The target is 8-oxo-dGTP diphosphatase from Mycobacteriales.

Target sequence: MVAAAIIVDGRLLLAQRTRPPELAGLWELPGGKAEAGESAEDALRRELREELGVEVSGGDRIGDDVPLPDGRVLRAYRVELVSGTPAALDHAELRWVDGRELGEIDLVGNDRGWVPDLRLHLNGRA

Starting minibinder sequence: QNVARPLAIFLAYLRNFLRAVATASPEQRERAIRVARGITEIFFLYLAVVYARENGLDGLLEAVREAYRARAERYRFEQ

Predicted structure:
Amino acid sequence: MVAAAIIVDGRLLLAQRTRPPELAGLWELPGGKAEAGESAEDALRRELREELGVEVSGGDRIGDDVPLPDGRVLRAYRVELVSGTPAALDHAELRWVDGRELGEIDLVGNDRGWVPDLRLHLNGRA
Amino acid sequence: QNVARPLAIFLAYLRNFLRAVATASPEQRERAIRVARGITEIFFLYLAVVYARENGLDGLLEAVREAYRARAERYRFEQ
Repeated sequence: MVAAAIIVDGRLLLAQRTRPPELAGLWELPGGKAEAGESAEDALRRELREELGVEVSGGDRIGDDVPLPDGRVLRAYRVELVSGTPAALDHAELRWVDGRELGEIDLVGNDRGWVPDLRLHLNGRA
Repeated sequence: QNVARPLAIFLAYLRNFLRAVATASPEQRERAIRVARGITEIFFLYLAVVYARENGLDGLLEAVREAYRARAERYRFEQ
């Protein structure tokens, strides 16, 4: 499982979940499952085309691995927005947040452990 | 109350989805429609679970819960 941190002008892109109903309305880093033989970068490029309609590249790790109940591991990567304007094709809403707003927004539980790491990336751009 | 938040989010999604597909490429539009079907399916299966639980329909509840879990798992982590 891979998730993308897109940071532009000191703001992080978050996406509001539509499903399952238990998570509907909570915010997350967009992403998805890597397919067999697919690198994390290729998985994020494919997923973000699908979910946001954008091209991204790169991917340094951010934060620790997050173990999931099904035995998979969720990993976050910082990616660069190469082209396109993000659109909510899979999510209810998209939002660009700064470090303060990141601490206030209602994140899915799996992503909360990354908040300190994400804030360093948001503040390190100064 | 259990359905108010998911309903509001589902309706917000549908509104934004129509705007998003208007500017999407043909390939993105086709994929977005497939995702929208999945989101809609999960939402209505959830309503069925709530209905069966509230009406004591144990056999239906178990069948619908299984279908719901399969759909919800697929869409939470797998697209």

All structures here were computed rather than measured, so every effect on binding is a prediction.

The first trial made two swaps in the binder, R5M and I42E. R5, in helix 1, formed a salt bridge with target D106 and a hydrogen bond to the backbone of target A24, while I42, in helix 2, lay against target R19. After these swaps, the binder showed a predicted loss in affinity relative to the start. No reliable pose emerged, though removing a charge pair and a hydrophobic contact together may have been costly. The starting design remained the template, the best design so far and the basis for the next trial.

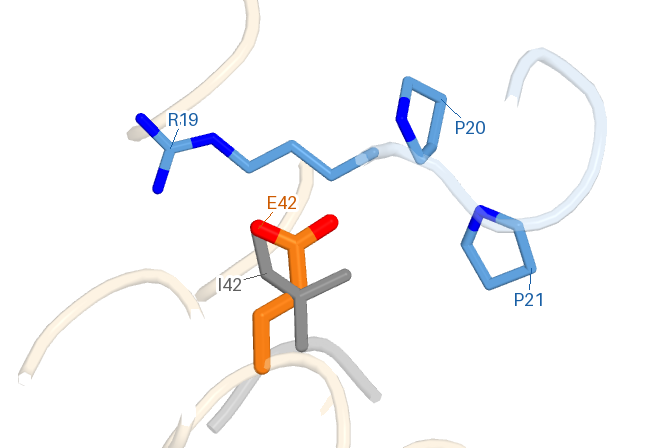
I42E beside target R19, P20 and P21, with the old side chain gray, the new one orange and target residues blue. The close-ups each come from a single predicted structure, whose polar contacts are dashed; the description keeps to bonds found in a majority of the models.

Trial 2 examined I39Y and R76A. In helix 2, I39 touched target T18 and R19; in the binder's C-terminal tail, R76 touched target P20. Predicted binding was diminished. The binder could not be placed with confidence, so contacts do not explain the loss.

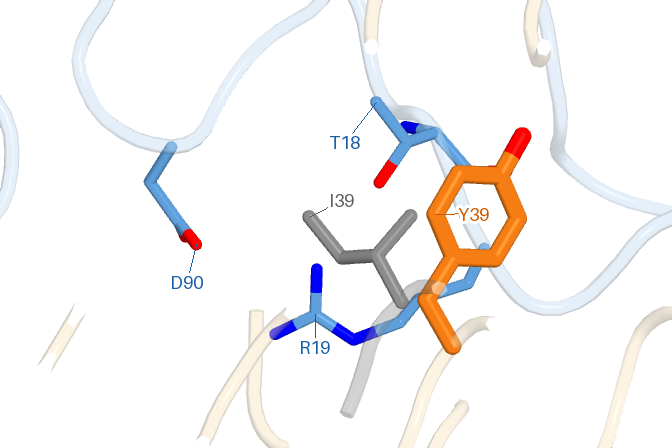
I39Y near target T18, R19 and D90.

Trial 3 enlarged two side chains with A20F and Y46W. A20 had rested on target L89, and Y46 on target P21. This binder was a weaker predicted hit than the template. Its pose was uncertain, and crowding by either larger side chain is only a possibility.

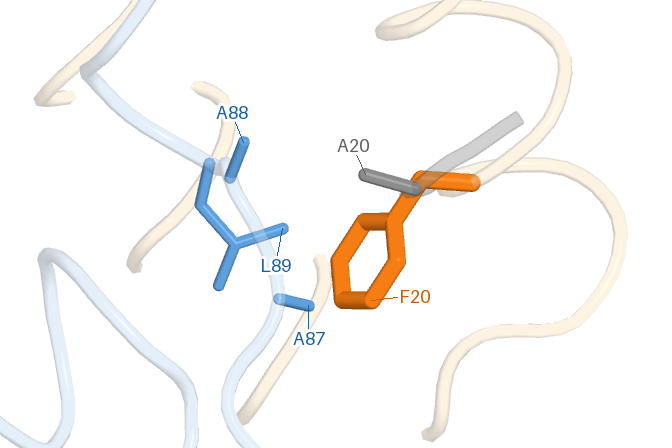
A20F, overlaid on the earlier pose, with target A87, A88 and L89.

Trial 4 paired I9F, where helix 1 met target A24 and G25, with Y75R, where helix 3 met target R19. After the swaps, computed affinity fell below the template's. There was no dependable pose to inspect, although an arginine beside target R19 might be repelled.

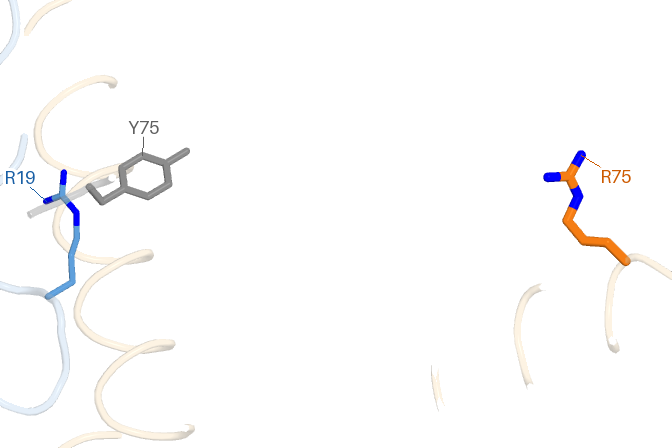
Y75R, overlaid on the earlier pose, with target R19.

Trial 5 changed the same two contacts more conservatively, with I9L and Y75F. Modeled binding was diminished here too, again without a settled pose. Both residues stayed hydrophobic, so the isoleucine's shape or the tyrosine's hydroxyl may have mattered.

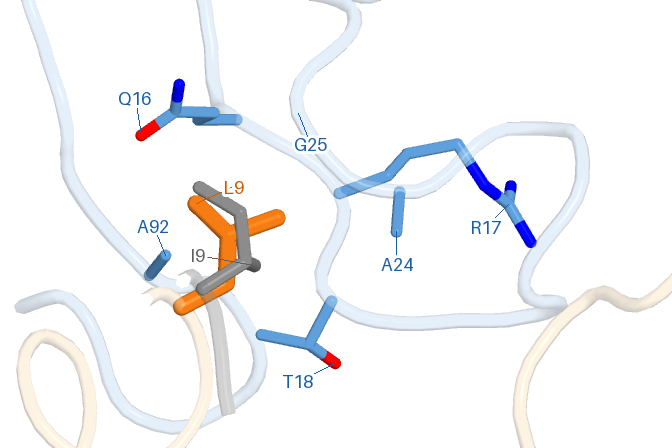
I9L among target Q16, T18, A24 and G25.

Trial 6 combined F43H and R76L. F43, in helix 2, had no consistent partner, and R76 leaned on target P20. The resulting binder was a far stronger predicted hit and became the template. H43 hydrogen-bonded to the backbone of target T18 and touched target P21, while L76 kept the contact with P20. The tail also gained contacts with target R17, G31 and P69. Histidine offers ring nitrogens that phenylalanine lacks, which plausibly anchored helix 2, but neither swap was tested alone.

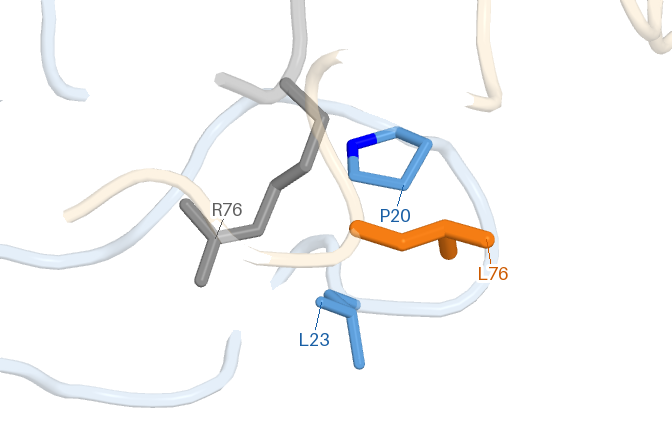
R76L near target P20 and L23, with the old binder overlaid on the new pose.

Trial 7 made Y75F by itself. Y75 lay against target R19 and used its own backbone to hydrogen-bond to target R17. After the swap, the binder showed a predicted loss in affinity. F75 still touched R19, but the backbone bond disappeared, as did tail contacts with target M1, P20 and P69. New contacts from binder R31 and Y46 evidently did not compensate. The hydroxyl may have helped indirectly, by positioning the start of the tail.

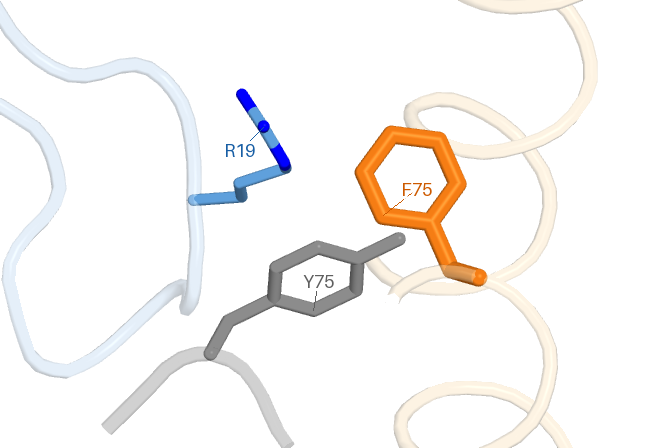
Y75F beside target R19, with the old binder overlaid on the new pose.

Trial 8 examined E78F and Q79H at the tail's tip. E78 had a salt bridge with target K33, touched target M1 and bonded through its backbone to target R17. Q79 touched target A3, E28, G31 and L74 and hydrogen-bonded to target D111. Predicted binding was enhanced, and both swaps entered the template. F78 rested on M1, H79 found no stable partner, and binder Y75 gained a hydrogen bond to target R19. An aromatic ring suits methionine, but with so much lost, the contacts explain this gain poorly.

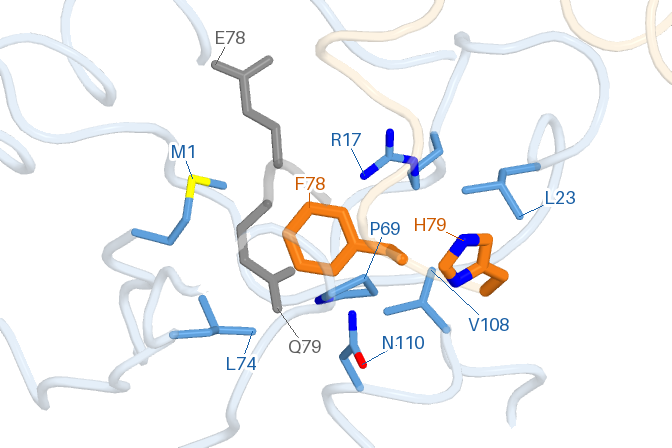
E78F and Q79H near target M1, R17, P69 and L74, with the old binder overlaid on the new pose.

Trial 9 brought together I39Y and Y75R. I39 sat against target T18 and R19, and Y75 bonded to target R17 and R19. This variant was a far weaker predicted hit than the template, with no trustworthy pose. Disturbing two neighbors of target R19 at once may have undermined that patch.

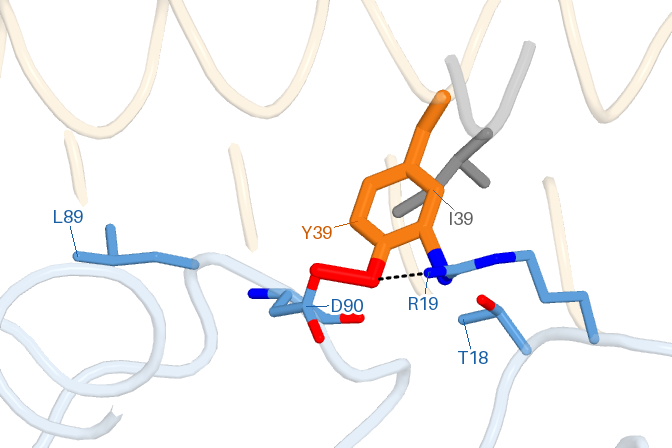
I39Y among target T18, R19, L89 and D90.

Trial 10 joined I39Y, at the same site, to F78R, which replaced the ring touching target M1. After these swaps, predicted affinity dropped far below the template's. The binder shifted: Y39 met target R19 and P20, R78 met target P69, and binder Y13 left target D90 and A92. Every variant carrying I39Y lost, suggesting that tyrosine was too bulky there, although it always came with another swap.

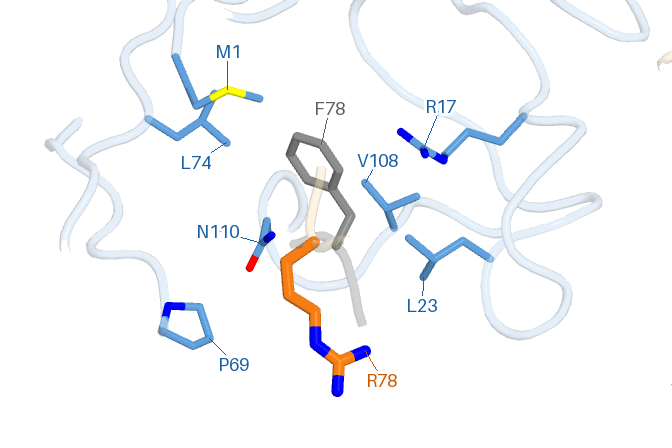
F78R near target M1, R17, P69 and L74.

Trial 11 examined A20N and H79Q, the latter restoring the starting residue. A20 only grazed target A87 and L89, and H79 had no regular contact. Computed binding was enhanced, and this became the template. N20 hydrogen-bonded to the backbone of target A88 and lay against L89. Q79 now settled along target R17, T18 and R19, bonding to the backbones of target T18, R19 and D90. Binder R31 also gained a salt bridge with target D90 and a bond to the backbone of target E50. Amides both donate and accept hydrogen bonds, which probably suited this exposed backbone, though the credit cannot be divided between the swaps.

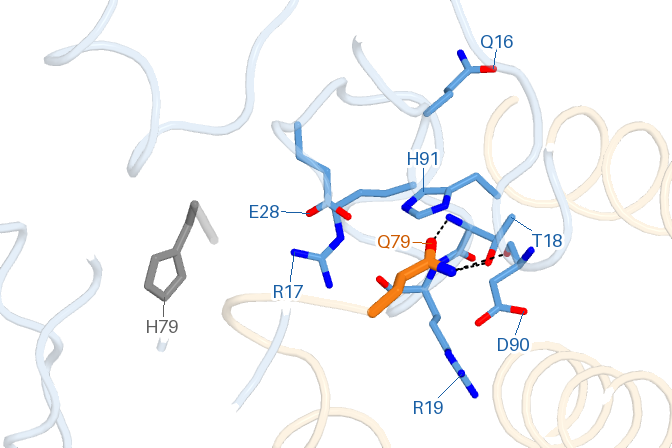
H79Q among target R17, T18, R19 and D90, with the old binder overlaid on the new pose.

Trial 12 made the single swap F78Q. By now, F78 touched target M1, V2, A3, G31, G32 and L74, and its backbone bonded to target R17. After the swap, the binder showed a predicted gain in affinity and became the template. Q78 kept M1, G31 and G32 as neighbors and hydrogen-bonded to the backbone of target L29, while binder F77 reached target D70. A well-placed polar bond seemingly outweighed the ring's broader packing.

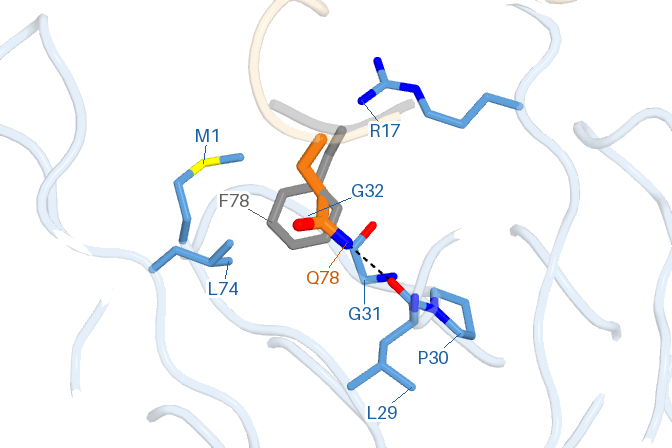
F78Q among target M1, L29, G31 and G32.

Trial 13 altered helix 1 with I9L and Y13S. I9 fitted against target Q16, T18, A24 and G25, and Y13 against target T18 and D90. Predicted binding was diminished by the pair. In a shifted pose, L9 touched target P21 and A24, and S13 only T18. Binder R5 lost its salt bridge, and binder N16 its bond to target A92. Changed branching, the missing ring or both may have unseated the helix.

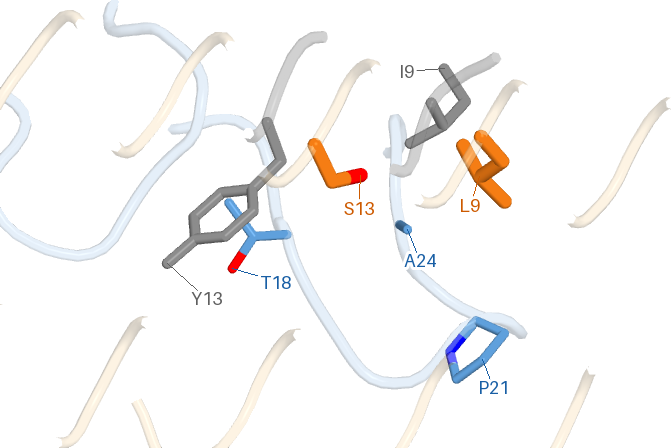
I9L and Y13S near target T18, P21 and A24, with the old binder overlaid on the new pose.

Trial 14 shortened that same isoleucine by one carbon with I9V. The binder was a weaker predicted hit than the template. V9 retained target T18 and A24 but no longer reached target Q16 or G25, suggesting that isoleucine's extra length helped fill the site.

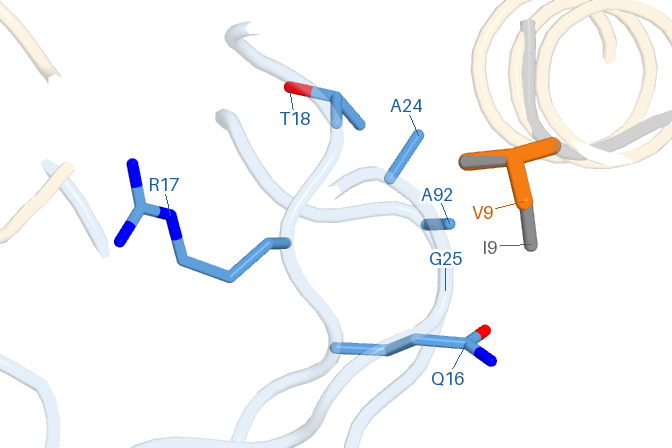
I9V among target Q16, T18, A24 and G25.

Trial 15 replaced two amides through N16Y and Q78K. N16 bonded to the backbones of target H91 and A92, and Q78 to that of target L29. After the swaps, the binder showed a large predicted loss in affinity. Its placement was unresolved, but neither replacement seems likely to reproduce an amide's bonding geometry.

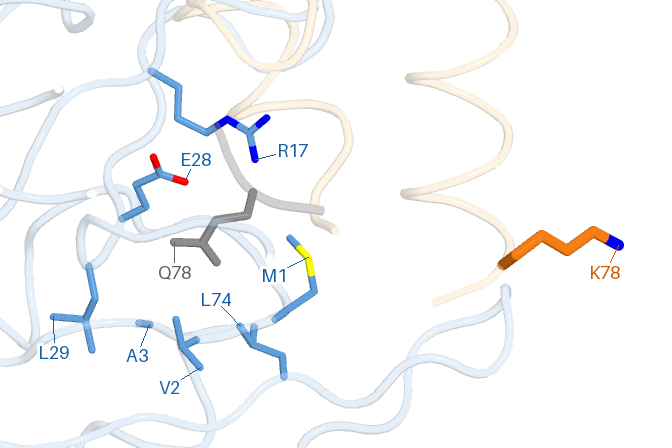
Q78K, overlaid on the earlier pose, with target M1, R17, E28 and L29.

Trial 16 examined F77E, at a tail position that rested on target L68, P69 and D70. Modeled binding was greatly diminished. E77 put a negative charge near target D70, and binder Y75 and Q78 lost their bonds to target R17 and L29, respectively. Repulsion and lost hydrophobic packing probably loosened the tail together.

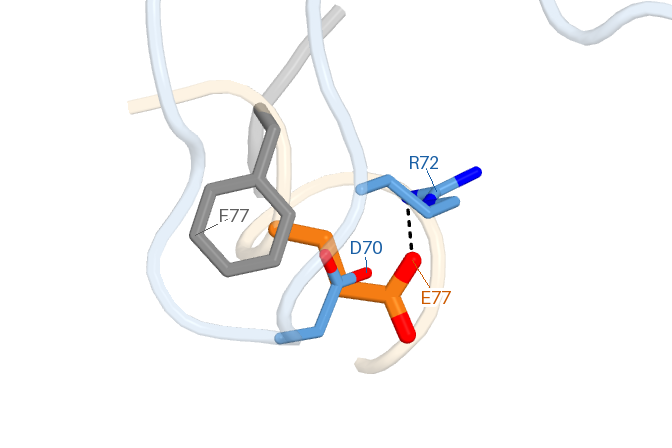
F77E near target D70 and R72, with the old binder overlaid on the new pose.

The best design overall was the template from trial 12. It differed from the start by A20N, F43H, R76L and E78Q, and was predicted to bind far better.

Final sequence: QNVARPLAIFLAYLRNFLRNVATASPEQRERAIRVARGITEIHFLYLAVVYARENGLDGLLEAVREAYRARAERYLFQQ

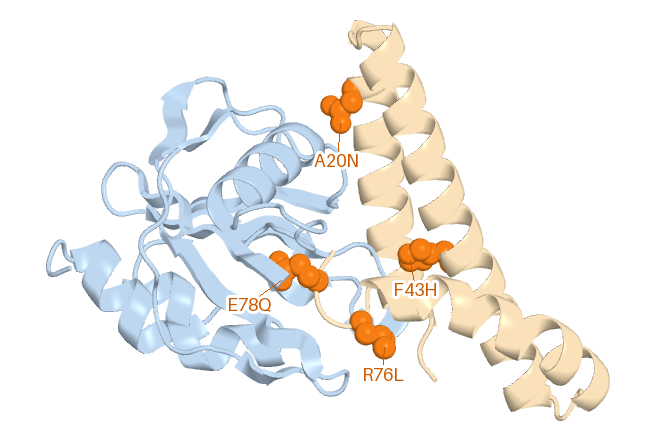
The final complex, with the target pale blue, the binder pale orange and side chains that differ from the start as orange spheres.

Against this target, the predictions favor a binder that surrounds the stretch from target R17 to E22. On the binder, that means isoleucines at 9 and 39, tyrosines at 13, 46 and 75, and a hydrogen-bonding histidine at 43 alongside leucine at 76. They also favor amides that reach the target's backbone, namely asparagines at 16 and 20 and glutamines at 78 and 79, with a hydrophobic ring at 77. Binder arginines at 5 and 31 complement target D106 and D90. Single swaps support the choices at 9, 75, 77 and 78; the others rest on paired swaps or modeled contacts. The predictions argue against shortening binder residue 9, removing the hydroxyl at 75 or placing an acid at 77 and, less certainly, against a bulky ring at 39 or a positive charge at 75 or 78.